Mutations in a nanobody designed against the heme-degrading monooxygenase HmoA

The target is HmoA, a heme-degrading monooxygenase from Pseudomonadota. The site addressed here combines helices, neighbouring strands and a connecting loop, and the binder is a nanobody (VHH). All structures and binding outcomes below are computed predictions, not experimental measurements.

Target sequence: MIGEVVVIGDLKLRDGVQAEEYDRLGERMYGIVSGLPGFLSLKSFKADDGEELTVFRFASEEALEAWRTHPEHVETMKRGHAEFYSSGFLQICKVIREVGPFKHA

Starting nanobody: QLQLQESGPGLVKPSETLSLTCTVSGGSITERYKLYGWIRQPPGKGLEWIGHINYVGRAFYNPSLENRVTISVDTSKNQFSLKLSSVTAADTAVYYCARIRFGFRSPFEAGVRGQGTLVTVSS

Backbone model:
């Protein structure tokens, strides 16, 4: 919907990161974000060329701010930069136009 | 130790509602950041995530089922439930309740789960 915020991210892991521990932290982060008012969805995509993207959707900028400033999320991102991530990006987007959803008979 | 147990009818007529309950022991369904939900396996097919409910009571559903599925909690009994309306033979499956795992690489898989219960949709 117009006014929703979309976060598109790709955070690449360093060589040798223990996948099990990273996944455990991801589970805790999902538990937190999915309980926040205004969280809409989280979905991960893997392209045919191997690119992986994670897309978060929030109802508003205020909803995103609640996640962005959550103390456990802040601490986990600090740890991510120090220990897990070699590179990556996050793009914070607002939905300025929406066409659909389509449904054809 | 965490244990989950499914209960409910094993036979449901077409067009009726499938209804199952999961009783949780050795853990609380209101534990912060934990997910509890339902997964099913149709005969000869892989596991399909149906949906889950989080610690604040918000439910998330597989989009292919979302117009027919409701997951509810009874915190006083440490139970959660599945209702799947308007069933057809395609809904015949082994149904599991589970603690749902999340990972960015493998979202919504069963962790600890019950033994499973076969629900057959048949006249």

Residues are numbered sequentially along each chain, not by an antibody scheme. In the starting model, the nanobody's CDR1 loop lies against the target helix bearing Tyr30, and CDR2 meets the end of that helix and the loop around target Phe39. CDR3 reaches from the helix across to the strands.

With p.Arg58Ser + p.Arg101Ser in place, predicted binding falls sharply from the starting level. Binder Arg58 in CDR2 rests against target Phe39 and hydrogen-bonds to its backbone, while binder Arg101 in CDR3 forms a salt bridge with target Glu27. Serine is uncharged and probably too short for either job. The candidate has no reliable modelled pose, and the loss cannot be divided between the mutations.

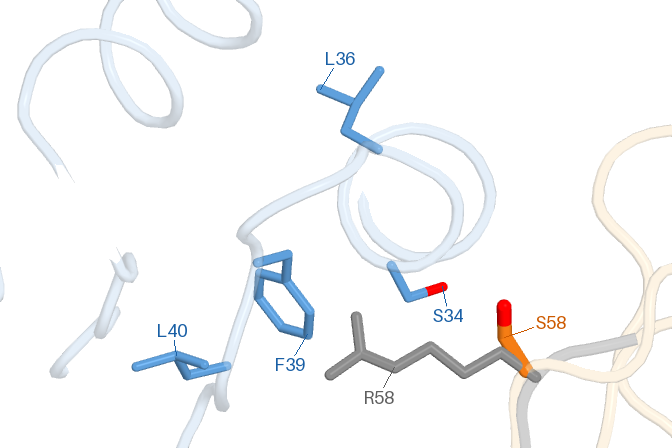
Close-up of p.Arg58Ser laid onto the earlier design's pose, with the old side chain gray, the new one orange, and target Ser34, Leu36, Phe39 and Leu40 blue. Here and below, any dashes link polar atoms that lie close in one sampled model; the text goes by what most predictions agree on, which may be fewer bonds.

The starting binder is altered by p.Tyr33Glu + p.Phe102Asn, and its predicted grip loosens. Binder Tyr33 in CDR1 covers target Arg28, Gly31 and Ile32 and hydrogen-bonds to Glu72. Binder Phe102 in CDR3 sits among target Gly26, Glu27, Tyr30 and Leu42. The new contacts are uncertain, but smaller polar side chains would plausibly leave these surfaces poorly covered.

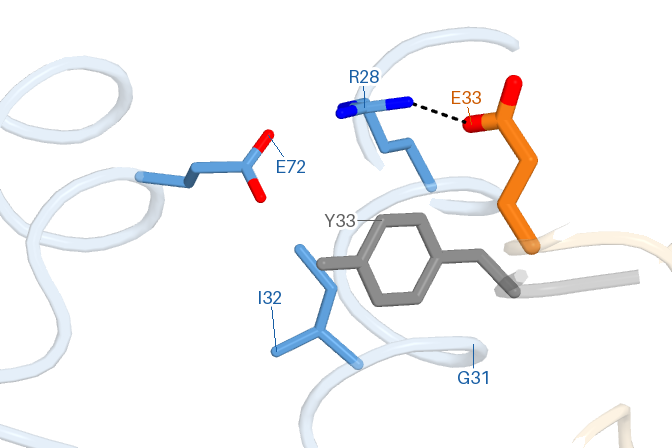
The p.Tyr33Glu mutation beside target Arg28, Gly31, Ile32 and Glu72.

Binding under p.Phe102Leu + p.Arg105Val is predicted to be severely impaired. Leucine keeps binder position 102 hydrophobic but lacks the flat ring that meets target Tyr30 and Leu42. Valine cannot reproduce the salt bridge from CDR3 Arg105 to target Glu52. Either loss could matter, and no dependable structure emerges to show what the replacements do.

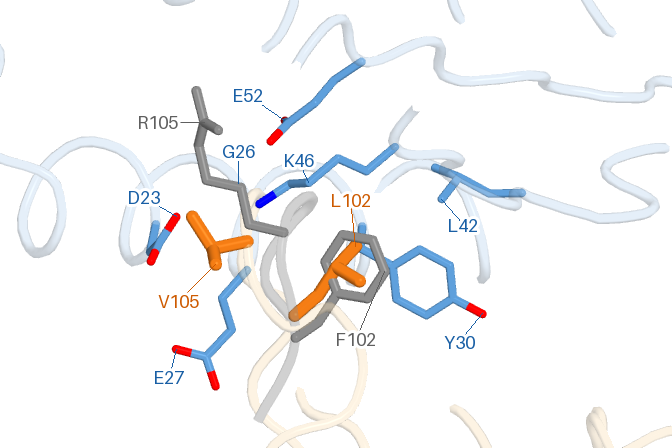
The p.Phe102Leu + p.Arg105Val mutations with target residues including Glu27, Tyr30, Leu42 and Glu52.

For p.Tyr33Asn + p.Arg58Leu + p.Phe102Tyr, the computed call is much weaker binding than the starting design. Asparagine removes the binder ring lying over target Gly31, and leucine's side chain cannot hydrogen-bond to the backbone of target Phe39. Tyrosine keeps the ring at binder position 102 but adds a hydroxyl, which can be costly to bury. These explanations are inferences, since the candidate cannot be placed with confidence.

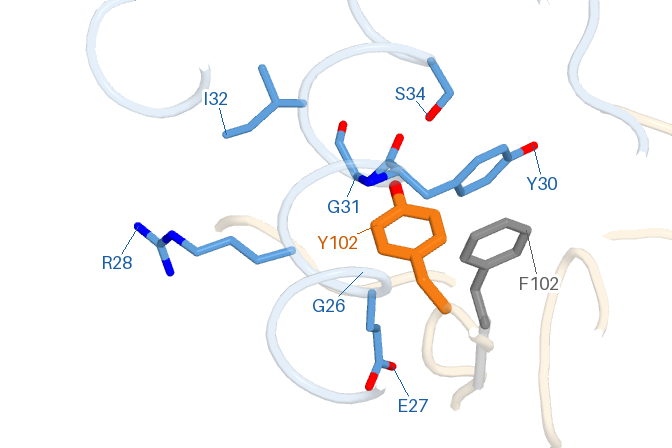
The p.Phe102Tyr mutation laid onto the earlier design's pose, near target Gly26, Glu27, Tyr30 and Gly31.

The p.Arg105Gly form of the binder is expected to grip the target less tightly. This mutation stands alone, so the effect belongs to position 105. Glycine removes the charge that pairs with target Glu52 and may also make CDR3 more flexible. With the pose unresolved, those causes cannot be separated.

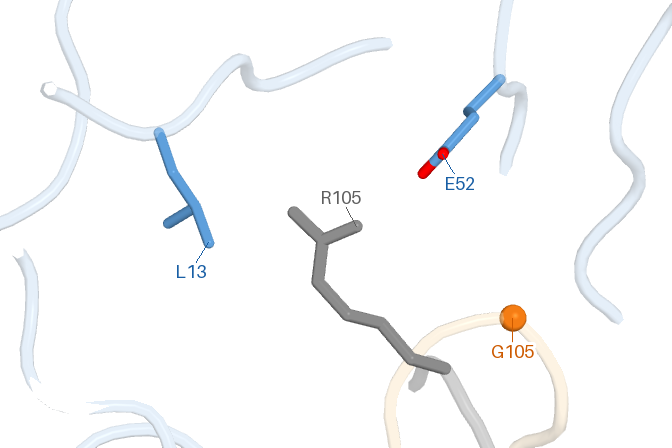
The p.Arg105Gly mutation with target Leu13 and Glu52.

With p.Val56Leu + p.Phe108Tyr in place, modelled binding drops steeply. Binder Val56 in CDR2 lies against target Gly35, and binder Phe108 in CDR3 against target Tyr30. Both mutations look conservative, yet each adds bulk, and one or both contacts may lack room for it. No trustworthy pose is available to confirm this. The starting nanobody remains the best design so far.

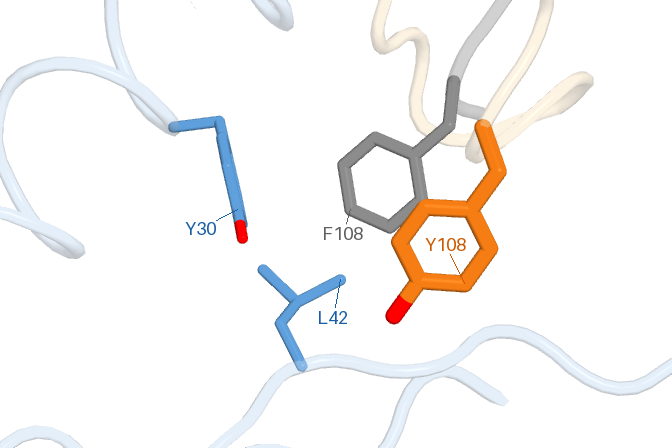
The p.Phe108Tyr mutation beside target Tyr30 and Leu42.

The binder is altered by p.Ser106Arg, and its predicted grip tightens greatly. Serine at this CDR3 position makes no lasting contact, whereas arginine forms a salt bridge with target Asp23. The backbone of binder Phe102 also gains a hydrogen bond to target Glu27. A long, positive side chain apparently reaches an available acid and helps settle the loop against the helix. This candidate becomes the best design so far.

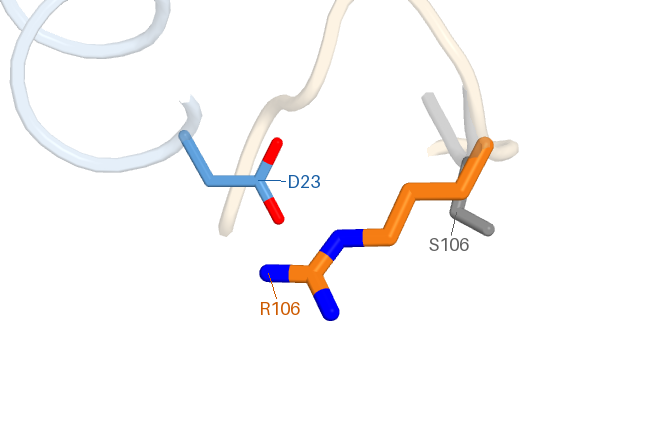
The p.Ser106Arg mutation with target Asp23.

Binding under p.Asn54Arg + p.Arg101Leu is computed to be heavily impaired relative to that design. Binder Asn54 in CDR2 hydrogen-bonds to the backbone of target Ser34, a close approach that may not accommodate arginine. Leucine at binder position 101 gives up the charge pairing with target Glu27, as serine does. The candidate's placement is uncertain, and neither mutation is kept.

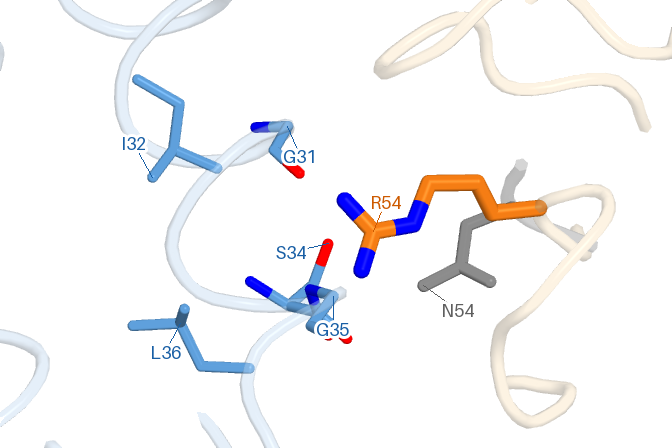
The p.Asn54Arg mutation laid onto the earlier design's pose, near target Ile32, Ser34 and Gly35.

For p.Gly57Arg + p.Arg106Ser, the prediction is weaker binding than the best design so far. Binder position 57 in CDR2 has no persistent target contact as either glycine or arginine. Returning position 106 to serine removes the bridge to target Asp23. Binder Phe102 also loses its packing against target Gly26 and Glu27 and its backbone hydrogen bond to Glu27. The reversion is the likelier cause, given what p.Ser106Arg does alone, and Arg106 stays.

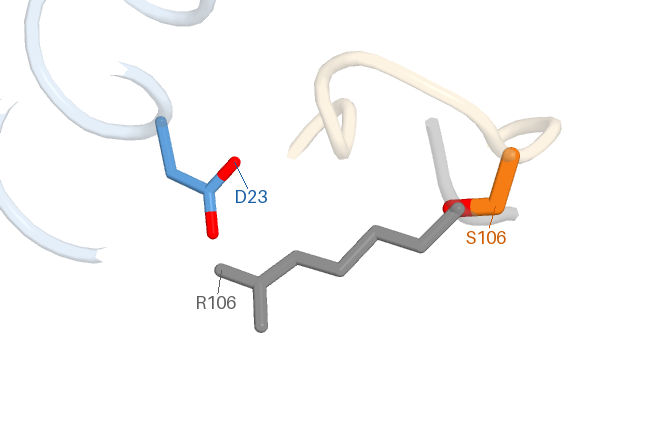
The p.Arg106Ser mutation with target Asp23.

The p.Tyr55Val + p.Arg58Lys form is predicted to hold the target far less tightly. In the best design so far, CDR2 Tyr55 lies over target Gly35, and binder Arg58 hydrogen-bonds to the backbones of target Phe39 and Leu40. Valine offers less surface than a ring, while lysine keeps the charge but lacks arginine's flat, hydrogen-bonding guanidinium group. Shape may therefore matter here, although paired mutations and an unsettled pose leave the cause open.

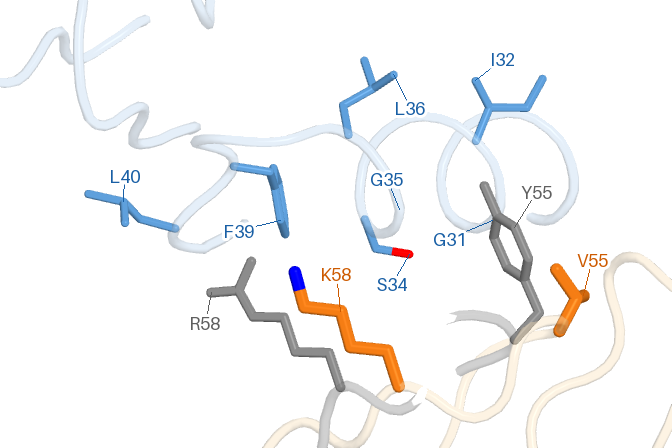
The p.Tyr55Val + p.Arg58Lys mutations with target residues including Gly35, Phe39 and Leu40.

With p.Ile29Val + p.Gly57Leu + p.Gly103Ser in place, predicted binding rises. Binder positions 29 in CDR1 and 57 in CDR2 make no sustained target contact before or after. In CDR3, Ser103 hydrogen-bonds to target Asp23, where glycine has no regular partner. The gain comes despite lost packing between binder His52 and target Tyr30, and between binder Phe104 and target Tyr22. The new hydrogen bond is a plausible contributor, but no candidate isolates it. All three mutations are carried forward.

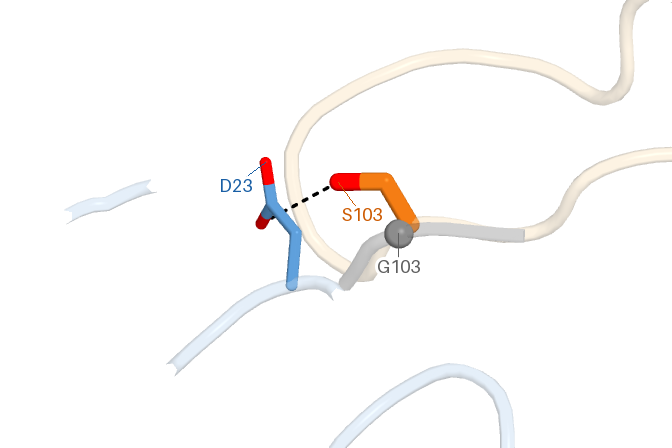
The p.Gly103Ser mutation with target Asp23.

That binder is altered by p.Tyr33Arg + p.Arg105Asn + p.Phe108Gly, and its modelled grip loosens drastically. Arginine replaces the binder's Tyr33 ring with a positive charge near target Arg28, which may repel it. Asparagine removes the salt bridge of binder Arg105, whose partner in the best design so far is target Asp23. Glycine leaves no side chain to meet target Tyr30. No convincing pose results, and any of these changes could contribute.

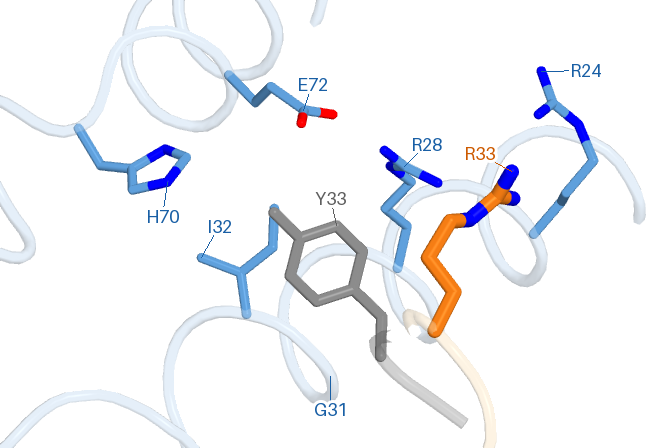
The p.Tyr33Arg mutation laid onto the earlier design's pose, near target Arg28, Gly31, Ile32 and Glu72.

Binding under p.Arg58Leu + p.Arg101Phe + p.Phe104His is expected to be greatly impaired. Hydrophobic replacements for the binder's arginines cannot keep the hydrogen bonds to the target backbone at Phe39 and Leu40, or the bridge to Glu27. Binder Phe104 in CDR3 nestles against target Gly26, Leu42 and Thr54, with its backbone hydrogen-bonded to Ser44. The smaller, more polar histidine may suit that patch less well, though its contacts cannot be reliably modelled.

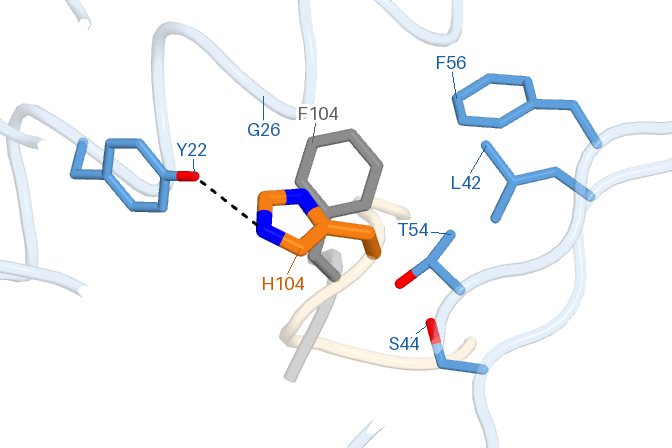
The p.Phe104His mutation among target Tyr22, Gly26, Leu42, Ser44, Thr54 and Phe56.

For p.Tyr33Ser, the computed call is far weaker binding than the best design so far. Serine still touches target Gly31 and makes a hydrogen bond to Arg28, but the ring's packing against Arg28 and Ile32 is gone. The bond from binder Ser103 to target Asp23 disappears too. Because this mutation stands alone, it suggests that broad coverage of the helix is worth more at position 33 than a new polar contact.

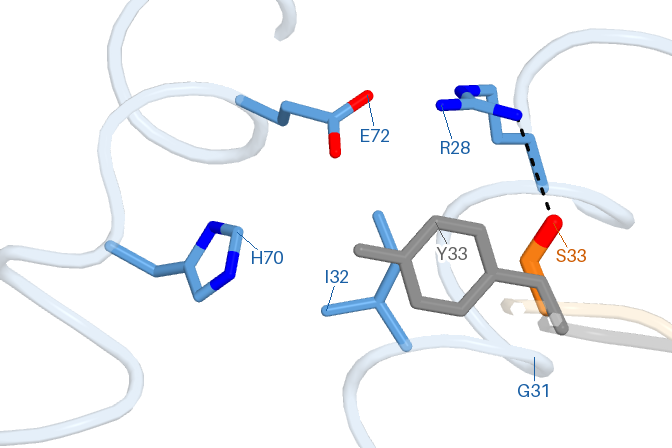
The p.Tyr33Ser mutation with target Arg28, Gly31, Ile32, His70 and Glu72.

The p.Phe108Trp form is predicted to grip the target less tightly. Tryptophan still meets target Tyr30, but binder Phe102 no longer leans on target Glu27, and binder Ser103 and Arg106 both lose hold of target Asp23. The larger ring seems to keep its local contact at the price of shifting other parts of CDR3. Phe108 is retained.

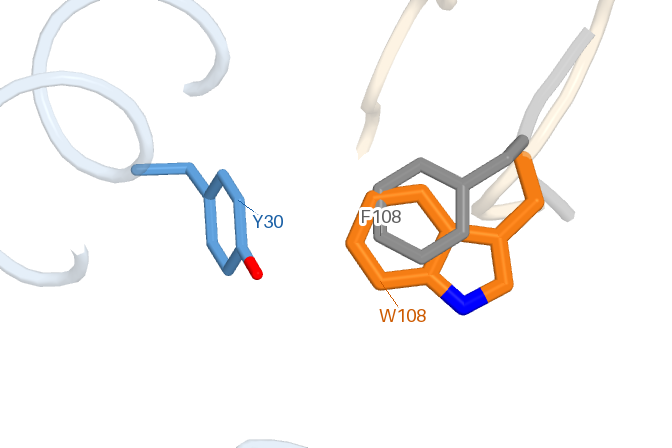
The p.Phe108Trp mutation beside target Tyr30.

With p.Arg32Leu + p.Ser103Arg in place, computed binding rises. Binder position 32 in CDR1 has no stable target contact in either form. Arg103 lies against target Asp23, replacing serine's hydrogen bond with packing. Nearby, binder Arg105 gains a salt bridge to target Asp10 and contact with Glu52. Binder Phe104 trades target Leu42 and Thr54 for Tyr22, and binder Phe102 loses its packing against target Glu27. A more positive CDR3 may suit this acidic region, but the mutations are not tested separately. Both are kept.

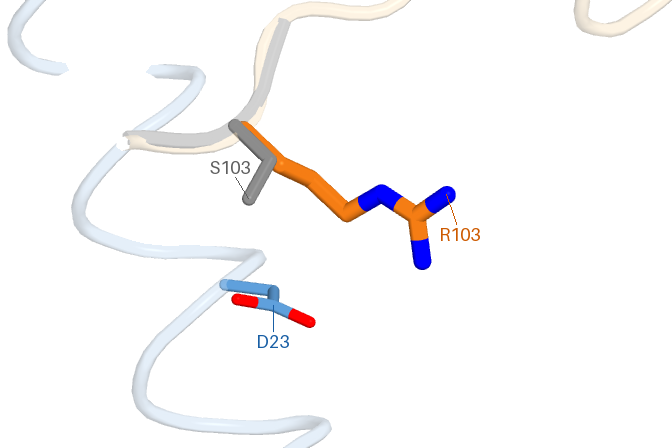
The p.Ser103Arg mutation with target Asp23.

This last candidate is the best overall, with a confidently modelled interface and far better predicted binding than the starting nanobody. It differs from the start by p.Ile29Val + p.Arg32Leu + p.Gly57Leu + p.Gly103Arg + p.Ser106Arg.

Final nanobody: QLQLQESGPGLVKPSETLSLTCTVSGGSVTELYKLYGWIRQPPGKGLEWIGHINYVLRAFYNPSLENRVTISVDTSKNQFSLKLSSVTAADTAVYYCARIRFRFRRPFEAGVRGQGTLVTVSS

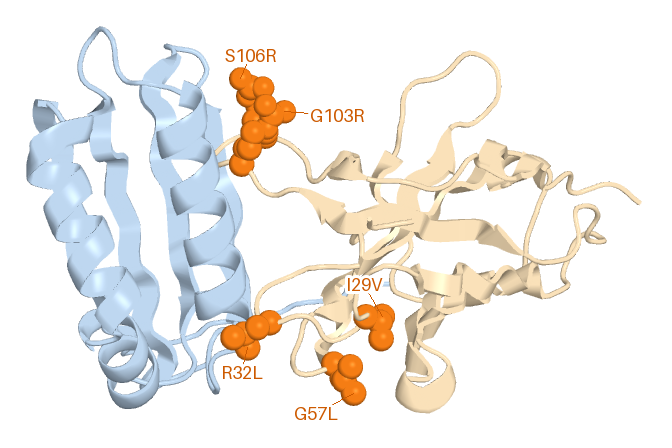
The whole final complex, with the target pale blue, the binder pale orange, and side chains that differ from the start as orange spheres.

The predictions favor a binder that covers the target helix with aromatic rings: Tyr33 over target Arg28, Gly31 and Ile32, Phe102 and Phe108 around target Tyr30, and Phe104 by target Tyr22 and Gly26. In CDR2, they favor keeping Tyr55 and Val56 against target Gly35, with Asn54 and Arg58 hydrogen-bonding to the target backbone. Among these positions, only 33 and 108 are tested alone. Binder Leu35 and Phe60 add hydrophobic contact but are never varied.

The predictions also favor long, positive side chains in CDR3: Arg101 at target Glu27, Arg103 at target Asp23, and Arg105 at target Asp10 and Glu52. Binder Arg106 gives a large predicted gain by itself, although its bridge to Asp23 is absent from the final model, so charge complementarity may matter more than any fixed pairing. The changes to avoid are shrinking Tyr33, enlarging Phe108, and removing the arginines that face the target's acids and exposed backbone.